Mutating a nanobody against a Lachnoclostridium edouardi protein

The surface this nanobody covers consists of neighbouring strands, the end of a helix and adjoining loops, with hydrophobic side chains set among charged ones. It belongs to a precorrin-2 dehydrogenase/sirohydrochlorin ferrochelatase family protein from Lachnoclostridium edouardi.

Target sequence: MRENHSYFPLFLSMEEKRFLFIGGGKVTARRLSALFSVLQEENGTKITVVSPKVLKEVENLENQGKLLWIKREFLDKDVENIDFVIAAADDISVNERAVKICREKGILVNDAGKKENCDFYFPAIAKKNDLIAGIIASGKNHKLAAKAGEAVRSLFGKITEEQDL

Starting nanobody: QVQLVESGGGLVQAEGSLRLSCLVSGDVSGVDYIGWYRQAPGKQREFVARIIDGGDITYADSVRGRFTISKDNSKKTLYLQMGSLQPEDTAVYYCRLDARKSYWGQGTQVTVSS

In silico complex, binder last:
Amino acid sequence: MRENHSYFPLFLSMEEKRFLFIGGGKVTARRLSALFSVLQEENGTKITVVSPKVLKEVENLENQGKLLWIKREFLDKDVENIDFVIAAADDISVNERAVKICREKGILVNDAGKKENCDFYFPAIAKKNDLIAGIIASGKNHKLAAKAGEAVRSLFGKITEEQDL
Amino acid sequence: QVQLVESGGGLVQAEGSLRLSCLVSGDVSGVDYIGWYRQAPGKQREFVARIIDGGDITYADSVRGRFTISKDNSKKTLYLQMGSLQPEDTAVYYCRLDARKSYWGQGTQVTVSS
């Protein structure tokens, strides 16, 4: 029978959390966009990207002071004092090494290339004022999760308009 | 209370040199990095150079080979030695210390005439 993974949604306090992104490509850029959609300015959240090269939108975030870019290949020591690791390198062997180290140290890891290696997922996010929803479709259907997120955003709009009235 | 005070800016001819200093006052623990940013008139602030915890140094591509970042922990001072200065290096230069909170100095003006 096919394996069946259970996912429990949690809302995480972002204060003082440390994130490491391994790789600077499209996956990293999208997930940074998702994080910054819920982060407040000048919070205690620390974001580090380790990669020899990054996309321009990632470099722009560094220029704004929103993340630390370590311009080199990933090293095992980079996971020290990190709460969450996102392994999103183009080289699968780099991602596999990162997952192994995170498992040994008890650090939560998301492997962008292998869903079975993930301890957590980035959901589709709907946010309006104090309302936040995160939606996944078991990590298997990006379009369905995104469509559900749009519907929830519309619903949040209606709910908050009625409250304003 | 942590404060950053930049000094050493000024007017300099193209191909000239300047040395910027940033004095860090107050007690800071858990420093992730200390570095320099700059903002030219009408442009977005941009990264220039940093020293991360553990000593690794990173430069923006536009300044690599011309600028040198260093620090003196006994004097609590960060330095930026700027050489081969060009008019496009004209900007306000800001010191930044990133720890539990982010700290910025008020900036020092560097003007490079052609």
């Amino acid at each position: 029978m096919r394996e069946n993974h259970s996912y429990f949604p949690l809302f995480l306090s972002m204060e003082e959390k440390r994130f490491l992104f391994i790789g600077g490509g499209k996956v990293t850029a999208r997930r940074l966009s998702a994080l910054f959609s819920v982060l407040q300015e000048e919070n205690g959240t620390k974001i580090t990207v380790v990669s020899p090269k990054v996309l321009k939108e990632v470099e722009n975030l560094e220029n704004q002071g929103k993340l630390l870019w370590i311009k080199r290949e990933f090293l095992d020591k980079d996971v020290e004092n990190i709460d969450f690791v996102i392994a999103a390198a183009d080289d699968i062997s780099v991602n596999e090494r990162a997952v192994k180290i995170c498992r040994e140290k008890g650090i939560l890891v998301n492997d962008a290339g292998k869903k079975e290696n993930c301890d957590f997922y980035f959901p589709a996010i709907a946010k309006k004022n104090d309302l936040i929803a995160g939606i996944i479709a078991s990590g298997k259907n990006h379009k369905l999760a995104a469509k559900a997120g749009e519907a929830v955003r519309s619903l949040f709009g209606k709910i908050t308009e009625e409250q304003d009235l | 209370q942590v404060q950053l005070v930049e000094s050493g800016g000024g007017l300099v001819q193209a191909e000239g040199s300047l040395r910027l200093s940033c004095l860090v006052s107050g007690d800071v623990s858990g420093v992730d990095y200390i570095g320099w940013y700059r903002q030219a008139p009408g442009k977005q602030r941009e990264f220039v150079a940093r020293i991360i915890d553990g000593g690794d140094i990173t430069y923006a591509d536009s300044v690599r080979g011309r600028f040198t970042i260093s620090k003196d922990n006994s004097k609590k001072t960060l330095y930026l030695q700027m050489g081969s200065l060009q008019p496009e290096d004209t900007a306000v230069y800001y010191c930044r210390l990133d720890a539990r909170k982010s700290y910025w100095g008020q900036g020092t003006q560097v003007t490079v005439s052609s």

All structures and outcomes here come from computation, with nothing measured at the bench. Numbering runs sequentially along each chain, following no antibody scheme. Mutations are always in the binder, and each variant is built on and compared with the baseline, the best design so far.

1. Binder D32 in CDR1 forms a salt bridge with target R18, while D98 and R100 in CDR3 pair with target K46 and E16. Is D32W/D98W/R100Y expected to enhance or reduce affinity? Result: It is expected to reduce it. Both tryptophans lie against target K46 and nearby hydrophobic residues, and the tyrosine against E16. In this background, that packing apparently fails to repay the lost salt bridges.

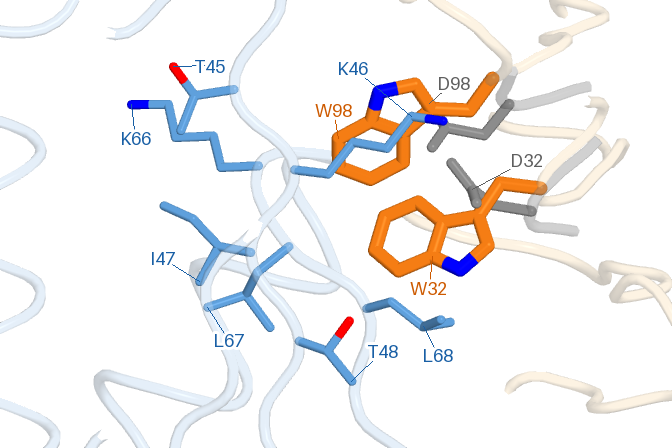
D32W and D98W near target K46, L67 and L68, with old side chains gray, new ones orange and target residues blue. The close-ups each come from a single predicted structure, whose polar contacts are dashed; the text follows the consensus of the predictions, so the two can differ.

2. Binder I52 in CDR2 rests on target L68 and I70, while D98 and R100 pair with target K46 and E16. In what direction, if any, would I52L/D98W/R100Y move predicted binding? Result: Downward. No reliable binding arrangement emerges, so the cause is unclear.

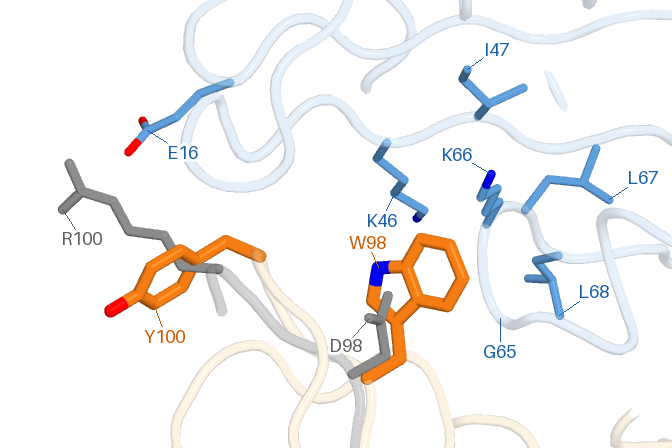
D98W and R100Y near target E16, K46 and L67.

3. Binder R50 in CDR2 pairs with target E62, touches L68 and hydrogen-bonds to the W69 backbone. Binder D56 grazes target R72 and K77, and R100 pairs with target E16. Does R50K/D56N/R100K hurt or help predicted binding? Result: It helps, and becomes the baseline. The lysines preserve the salt bridges, and binder Y37 gains a hydrogen bond to the target's E62 backbone, although I52 leaves target L68. Smaller cations may fit better here, but no mutation is tested alone.

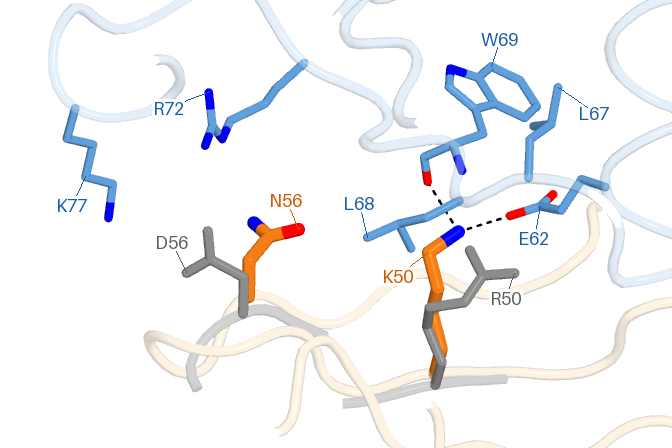
R50K and D56N near target E62, W69 and R72.

4. Binder K50 engages target E62, L68 and W69. In CDR3, K101 brushes target K46 and S102 hydrogen-bonds to it. Would you expect K50R/K101Y/S102G to loosen the binder's hold? Result: Yes, the predicted hold loosens greatly. The variant cannot be placed with confidence; losing the serine's hydrogen bond while making the loop more flexible may contribute.

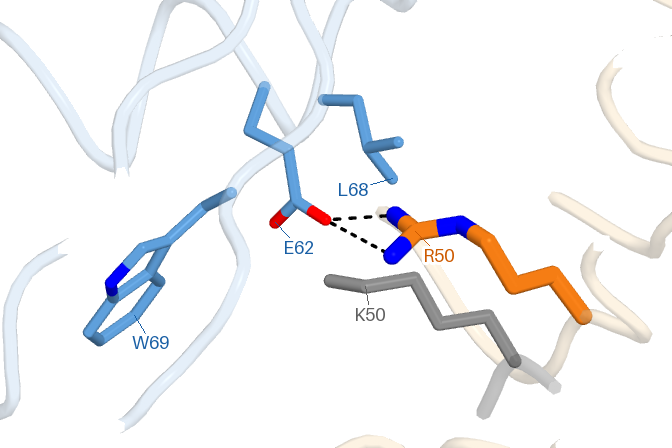
K50R near target E62, L68 and W69.

5. Target K46 forms a salt bridge with binder D98 and a hydrogen bond with the backbone of binder A99, while target E16 pairs with binder K100. Is D98L/A99S/K100R expected to be affinity-enhancing or affinity-reducing? Result: Expected to be strongly reducing. The modelled complex is uncertain. Leucine possibly gives up the charge pair without enough packing in return.

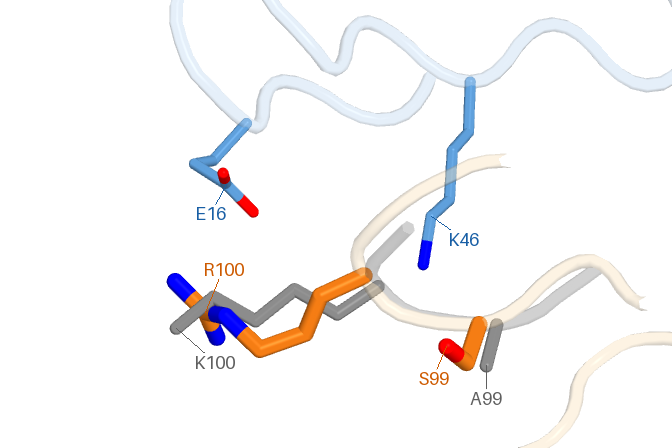
K100R and A99S near target E16 and K46.

6. Binder D32 pairs with target R18, while Y33 and I52 cover target L68 and I70. Which way, if any, would D32N/Y33D/I52T move predicted binding? Result: Sharply downward. No dependable pose is found, though smaller, more polar side chains plausibly suit this hydrophobic patch poorly.

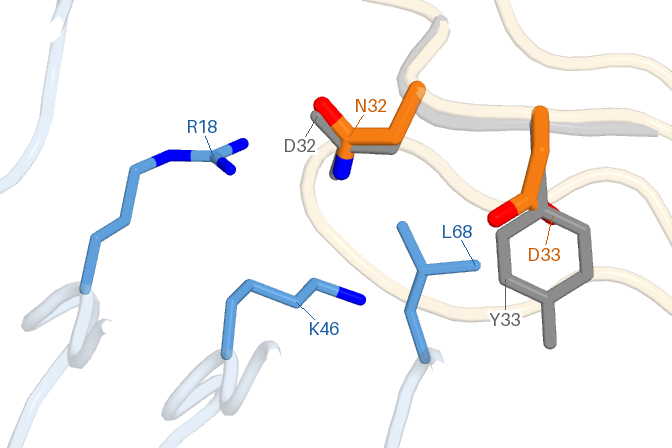
D32N and Y33D, laid onto the baseline pose, near target R18, K46 and L68.

7. Binder K50 pairs with target E62, T58 leans on target K71, and S102 hydrogen-bonds to target K46. Does K50V/T58E/S102D hurt or help? Result: It hurts predicted binding badly. The binder's position is unresolved. Removing a cation beside target E62 while adding acidic groups may upset the charge match.

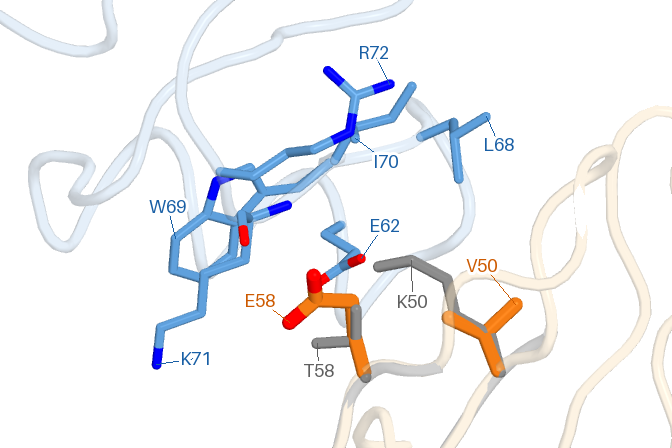
T58E and K50V, laid onto the baseline pose, near target E62 and K71.

8. Binder Y33, K100 and S102 meet target L68, E16 and K46, respectively. Would you expect Y33I/K100R/S102T to loosen the hold? Result: Yes, the computed hold is much looser. I33 still reaches target L68, but T102 only skims target K46, and R100 sits against target R18. Although binder D32 switches to target K46 and binder K101 takes over target E16, repulsion between the arginines may be costly.

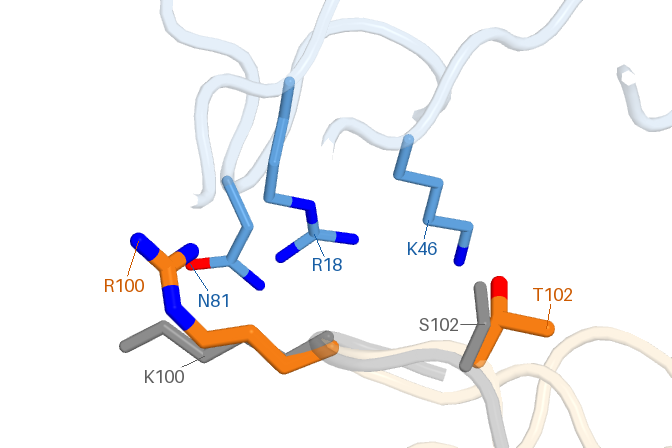
K100R and S102T near target R18 and K46, with the old binder laid onto the new pose.

9. Binder K50 engages target E62, L68 and W69, I52 touches target I70, and K100 pairs with target E16. Is K50R/I52L/K100R expected to enhance or reduce affinity? Result: It is expected to reduce it. R50 keeps target E62 but lacks the W69 hydrogen bond, and L52 settles on target L68. Salt bridges to target E16 and K71 disappear, which probably contributes.

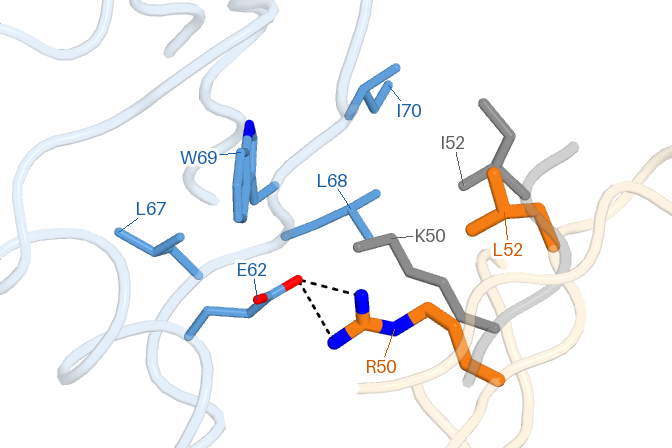
K50R and I52L near target E62, L68 and I70.

10. Binder D32, D98 and K100 form salt bridges with target R18, K46 and E16. In what direction, if any, would D32W/D98W/K100Y move predicted binding? Result: Upward, giving a new baseline. The pose shifts: W98 spreads across target K46, I47, L67 and L68, Y100 meets target N81, and W32 has no lasting partner. Binder D53 gains a salt bridge with target R72. A broad ring plausibly suits those aliphatic side chains. Yet the same aromatics lose in variant 1, so their value appears to depend on binder K50, N56 or both.

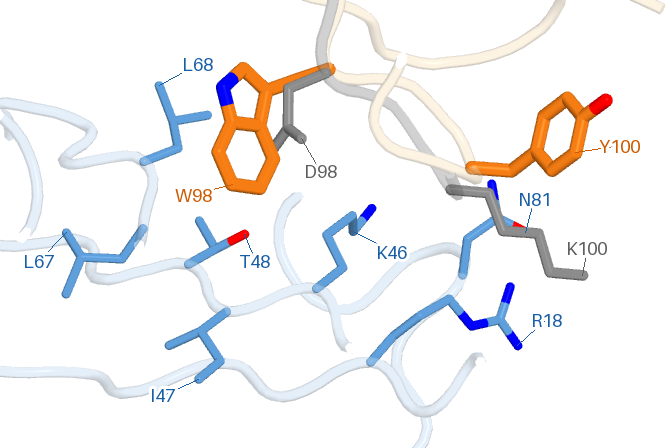
D98W and K100Y near target K46, L68 and N81, with the old binder laid onto the new pose.

11. Binder K50 now bonds with target E62 and W69, I52 grazes target I70 and K71, and N56 has no stable contact. Does K50R/I52L/N56D hurt or help? Result: It greatly hurts modelled binding. The pose moves, bringing binder W32, R50 and L52 onto target L68. The accompanying loss of binder D53's salt bridge, Y37's hydrogen bond and Y33's contact with target I70 may outweigh that packing.

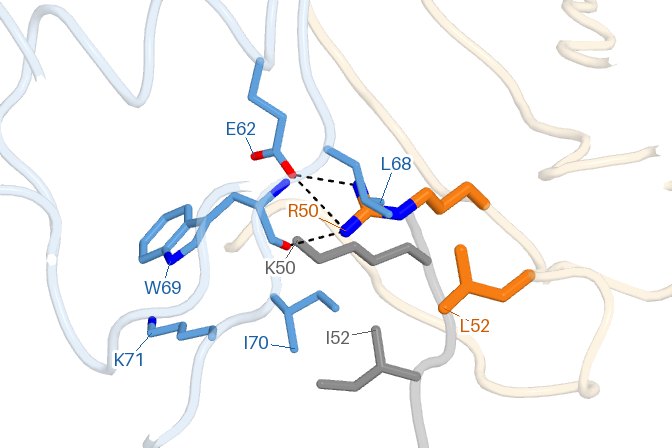
K50R and I52L near target E62, L68 and W69.

12. Binder I52 lightly touches target I70 and K71, W98 covers the patch around target K46 and L67, and Y100 meets target N81. Would you expect I52L/W98L/Y100R to loosen the hold? Result: Yes, it is predicted to loosen severely. No trustworthy complex emerges; the loss of aromatic surface in CDR3 is one possible cause.

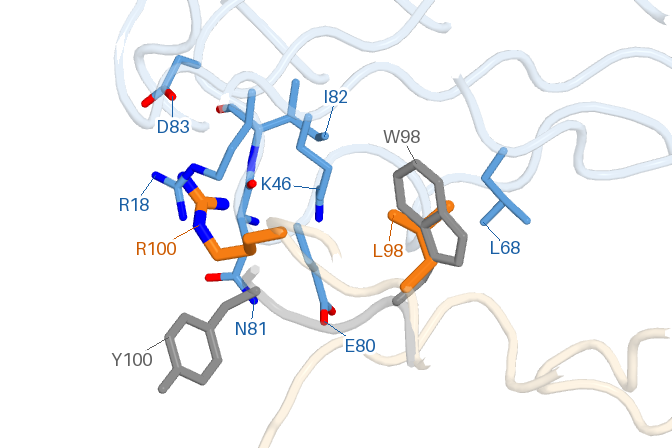
W98L and Y100R, laid onto the baseline pose, near target K46, L68 and N81.

13. Binder K50 bonds with target E62 and the W69 backbone, while T58 now lacks a consistent partner. Is K50R/T58G expected to be affinity-enhancing or affinity-reducing? Result: Expected to be enhancing, and it becomes the baseline. In a shifted pose, R50 gives up those bonds to lie on target L68, W32 reaches target K46 and L68, and Y37 regains target N63. Since K50R also appears in losing variants, glycine may be letting CDR2 settle differently, though it is never tested alone.

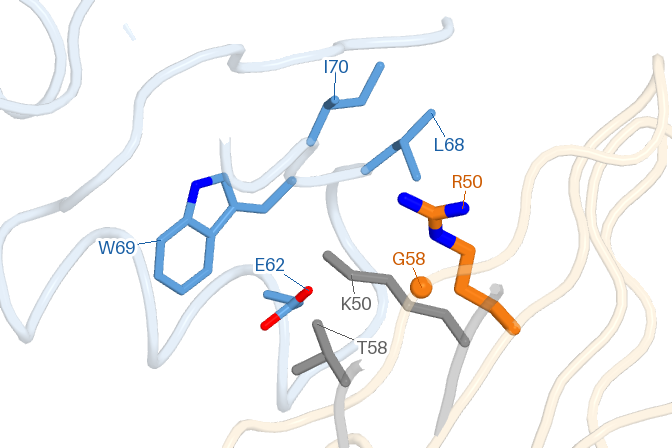
K50R and T58G near target E62, L68 and I70.

14. Binder W32 lies against target K46 and L68, and R50 also touches that leucine. Which way, if any, would W32R/R50W move predicted binding? Result: Steeply downward. The placement is unreliable, but arginine could repel target K46, and tryptophan could crowd CDR2.

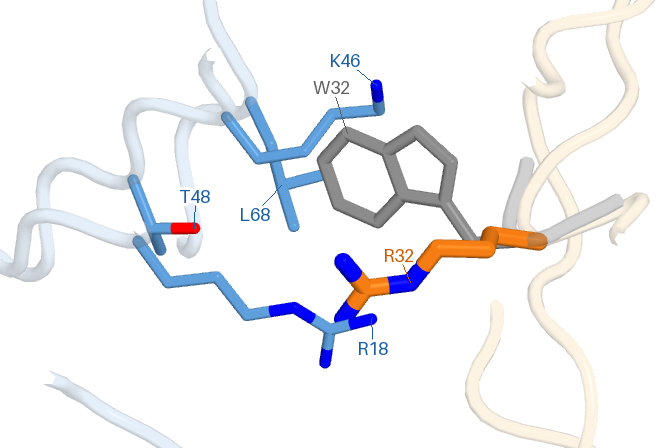
W32R, laid onto the baseline pose, near target R18, K46 and L68.

15. Binder Y33 and R50 rest on target L68, and R96 in CDR3 hydrogen-bonds to the target's G65 backbone. Does Y33K/R50L/R96Q hurt or help predicted binding? Result: It hurts. L50 and Q96 preserve their predecessors' contacts, but K33 hardly reaches the target. Despite gains elsewhere, binder W98 loses target L67, and Y100 loses packing against target E15 and N43. Weaker aromatic packing is a plausible reason.

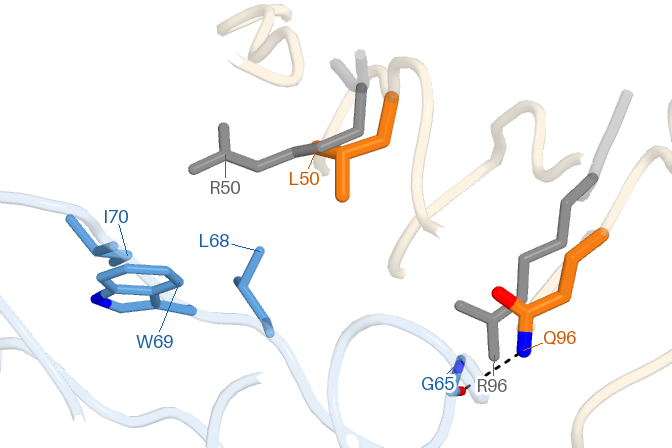
R50L and R96Q near target G65 and L68.

16. Binder Y100 hydrogen-bonds to target E15 and lies along N43 and G44, while binder K101 pairs with target E42. Would you expect Y100Q/K101N to loosen the hold? Result: Yes, the modelled hold loosens. Q100 hydrogen-bonds to target E16 instead, and N101 finds no regular partner. The target's E42 to G44 loop seems better served by a ring and a positive charge.

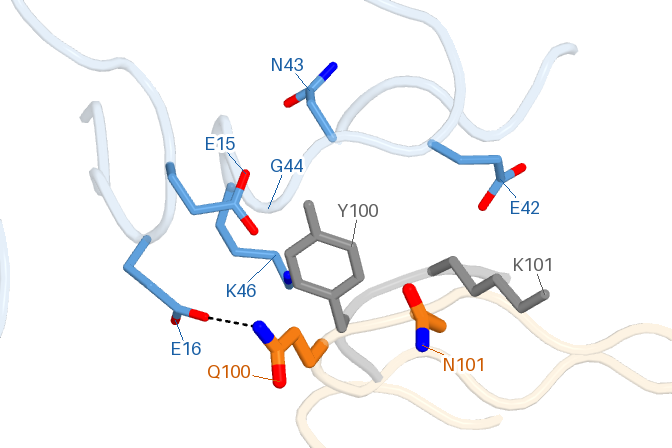
Y100Q and K101N near target E15, E16 and E42.

17. Binder W32 covers target K46 and shares target L68 with binder R50. Is W32Y/R50Q expected to enhance or reduce affinity? Result: It is expected to reduce it greatly. Smaller side chains may cover the leucine less well, but without a credible pose the contacts offer no explanation.

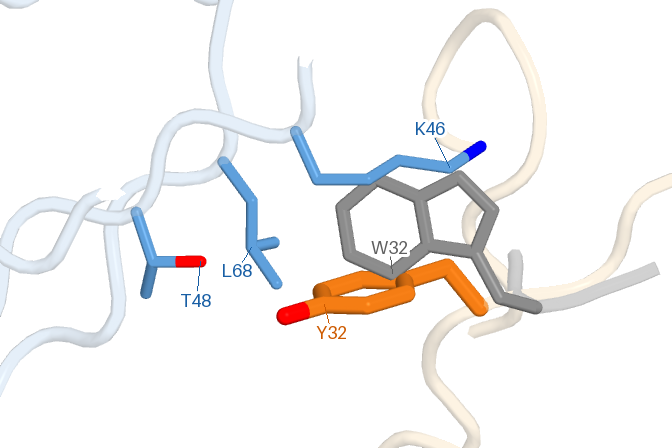
W32Y near target K46, T48 and L68.

18. Binder I52 touches target L68, Y59 in CDR2 brushes target K71, and W98 lies across target K46, K66 and L67. In what direction, if any, would I52V/Y59D/W98Y move predicted binding? Result: Far downward. V52 retains its contact, but Y98 trades the tryptophan's packing for a hydrogen bond to the target's T45 backbone. Binder A99 also loses its bond to target K46, suggesting a poorly anchored CDR3.

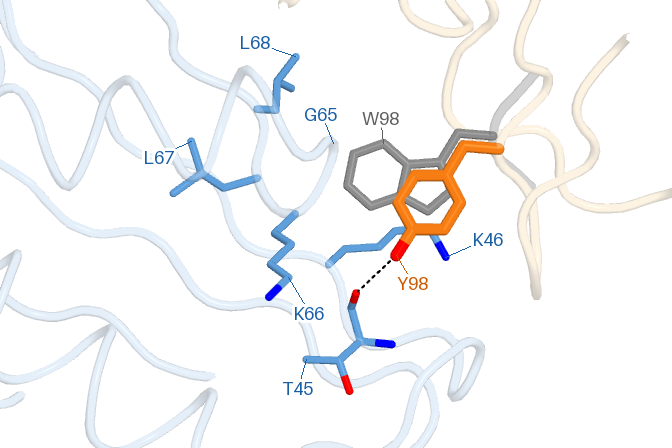
W98Y near target T45, K46, K66 and L67.

The best design overall is variant 13, predicted to bind far better than the start. It carries D32W/D56N/T58G/D98W/R100Y, with position 50 returned to arginine.

Final sequence: QVQLVESGGGLVQAEGSLRLSCLVSGDVSGVWYIGWYRQAPGKQREFVARIIDGGNIGYADSVRGRFTISKDNSKKTLYLQMGSLQPEDTAVYYCRLWAYKSYWGQGTQVTVSS

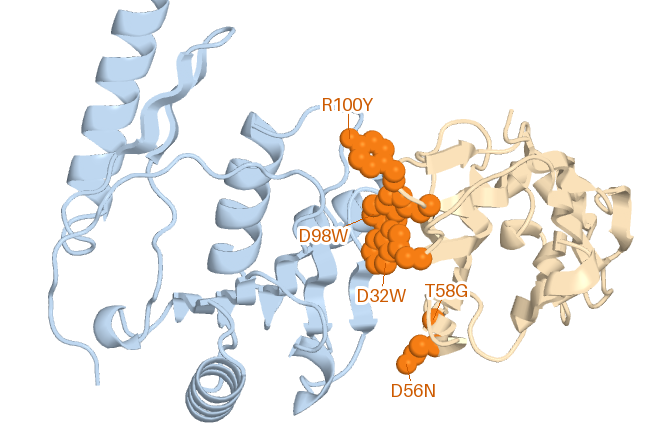
The final complex, with the target pale blue, the binder pale orange and side chains that differ from the start as orange spheres.

What does this target want from a binder? The predictions favor broad packing around target K46, L67 and L68. Binder W32, Y33, R50 and I52 gather on target L68, while W98 covers target K46, K66 and L67. Nearby, they favor tyrosine at binder position 100 for target E15, N43 and G44, and a positive charge at 101 for target E42. Retained contacts complete the modelled interface: binder R96 and A99 hydrogen-bond to target G65 and K46, framework Y37 and F47 meet the helix end around target N63, and framework D61 pairs with target K71.

The predictions disfavor variants that replace binder Y33, I52 or S102, shrink the established aromatics at 32, 98 and 100, or bring a cation against target R18. Because every variant combines mutations, these preferences are inferences, and the same substitutions can lower predicted binding in one background and raise it in another.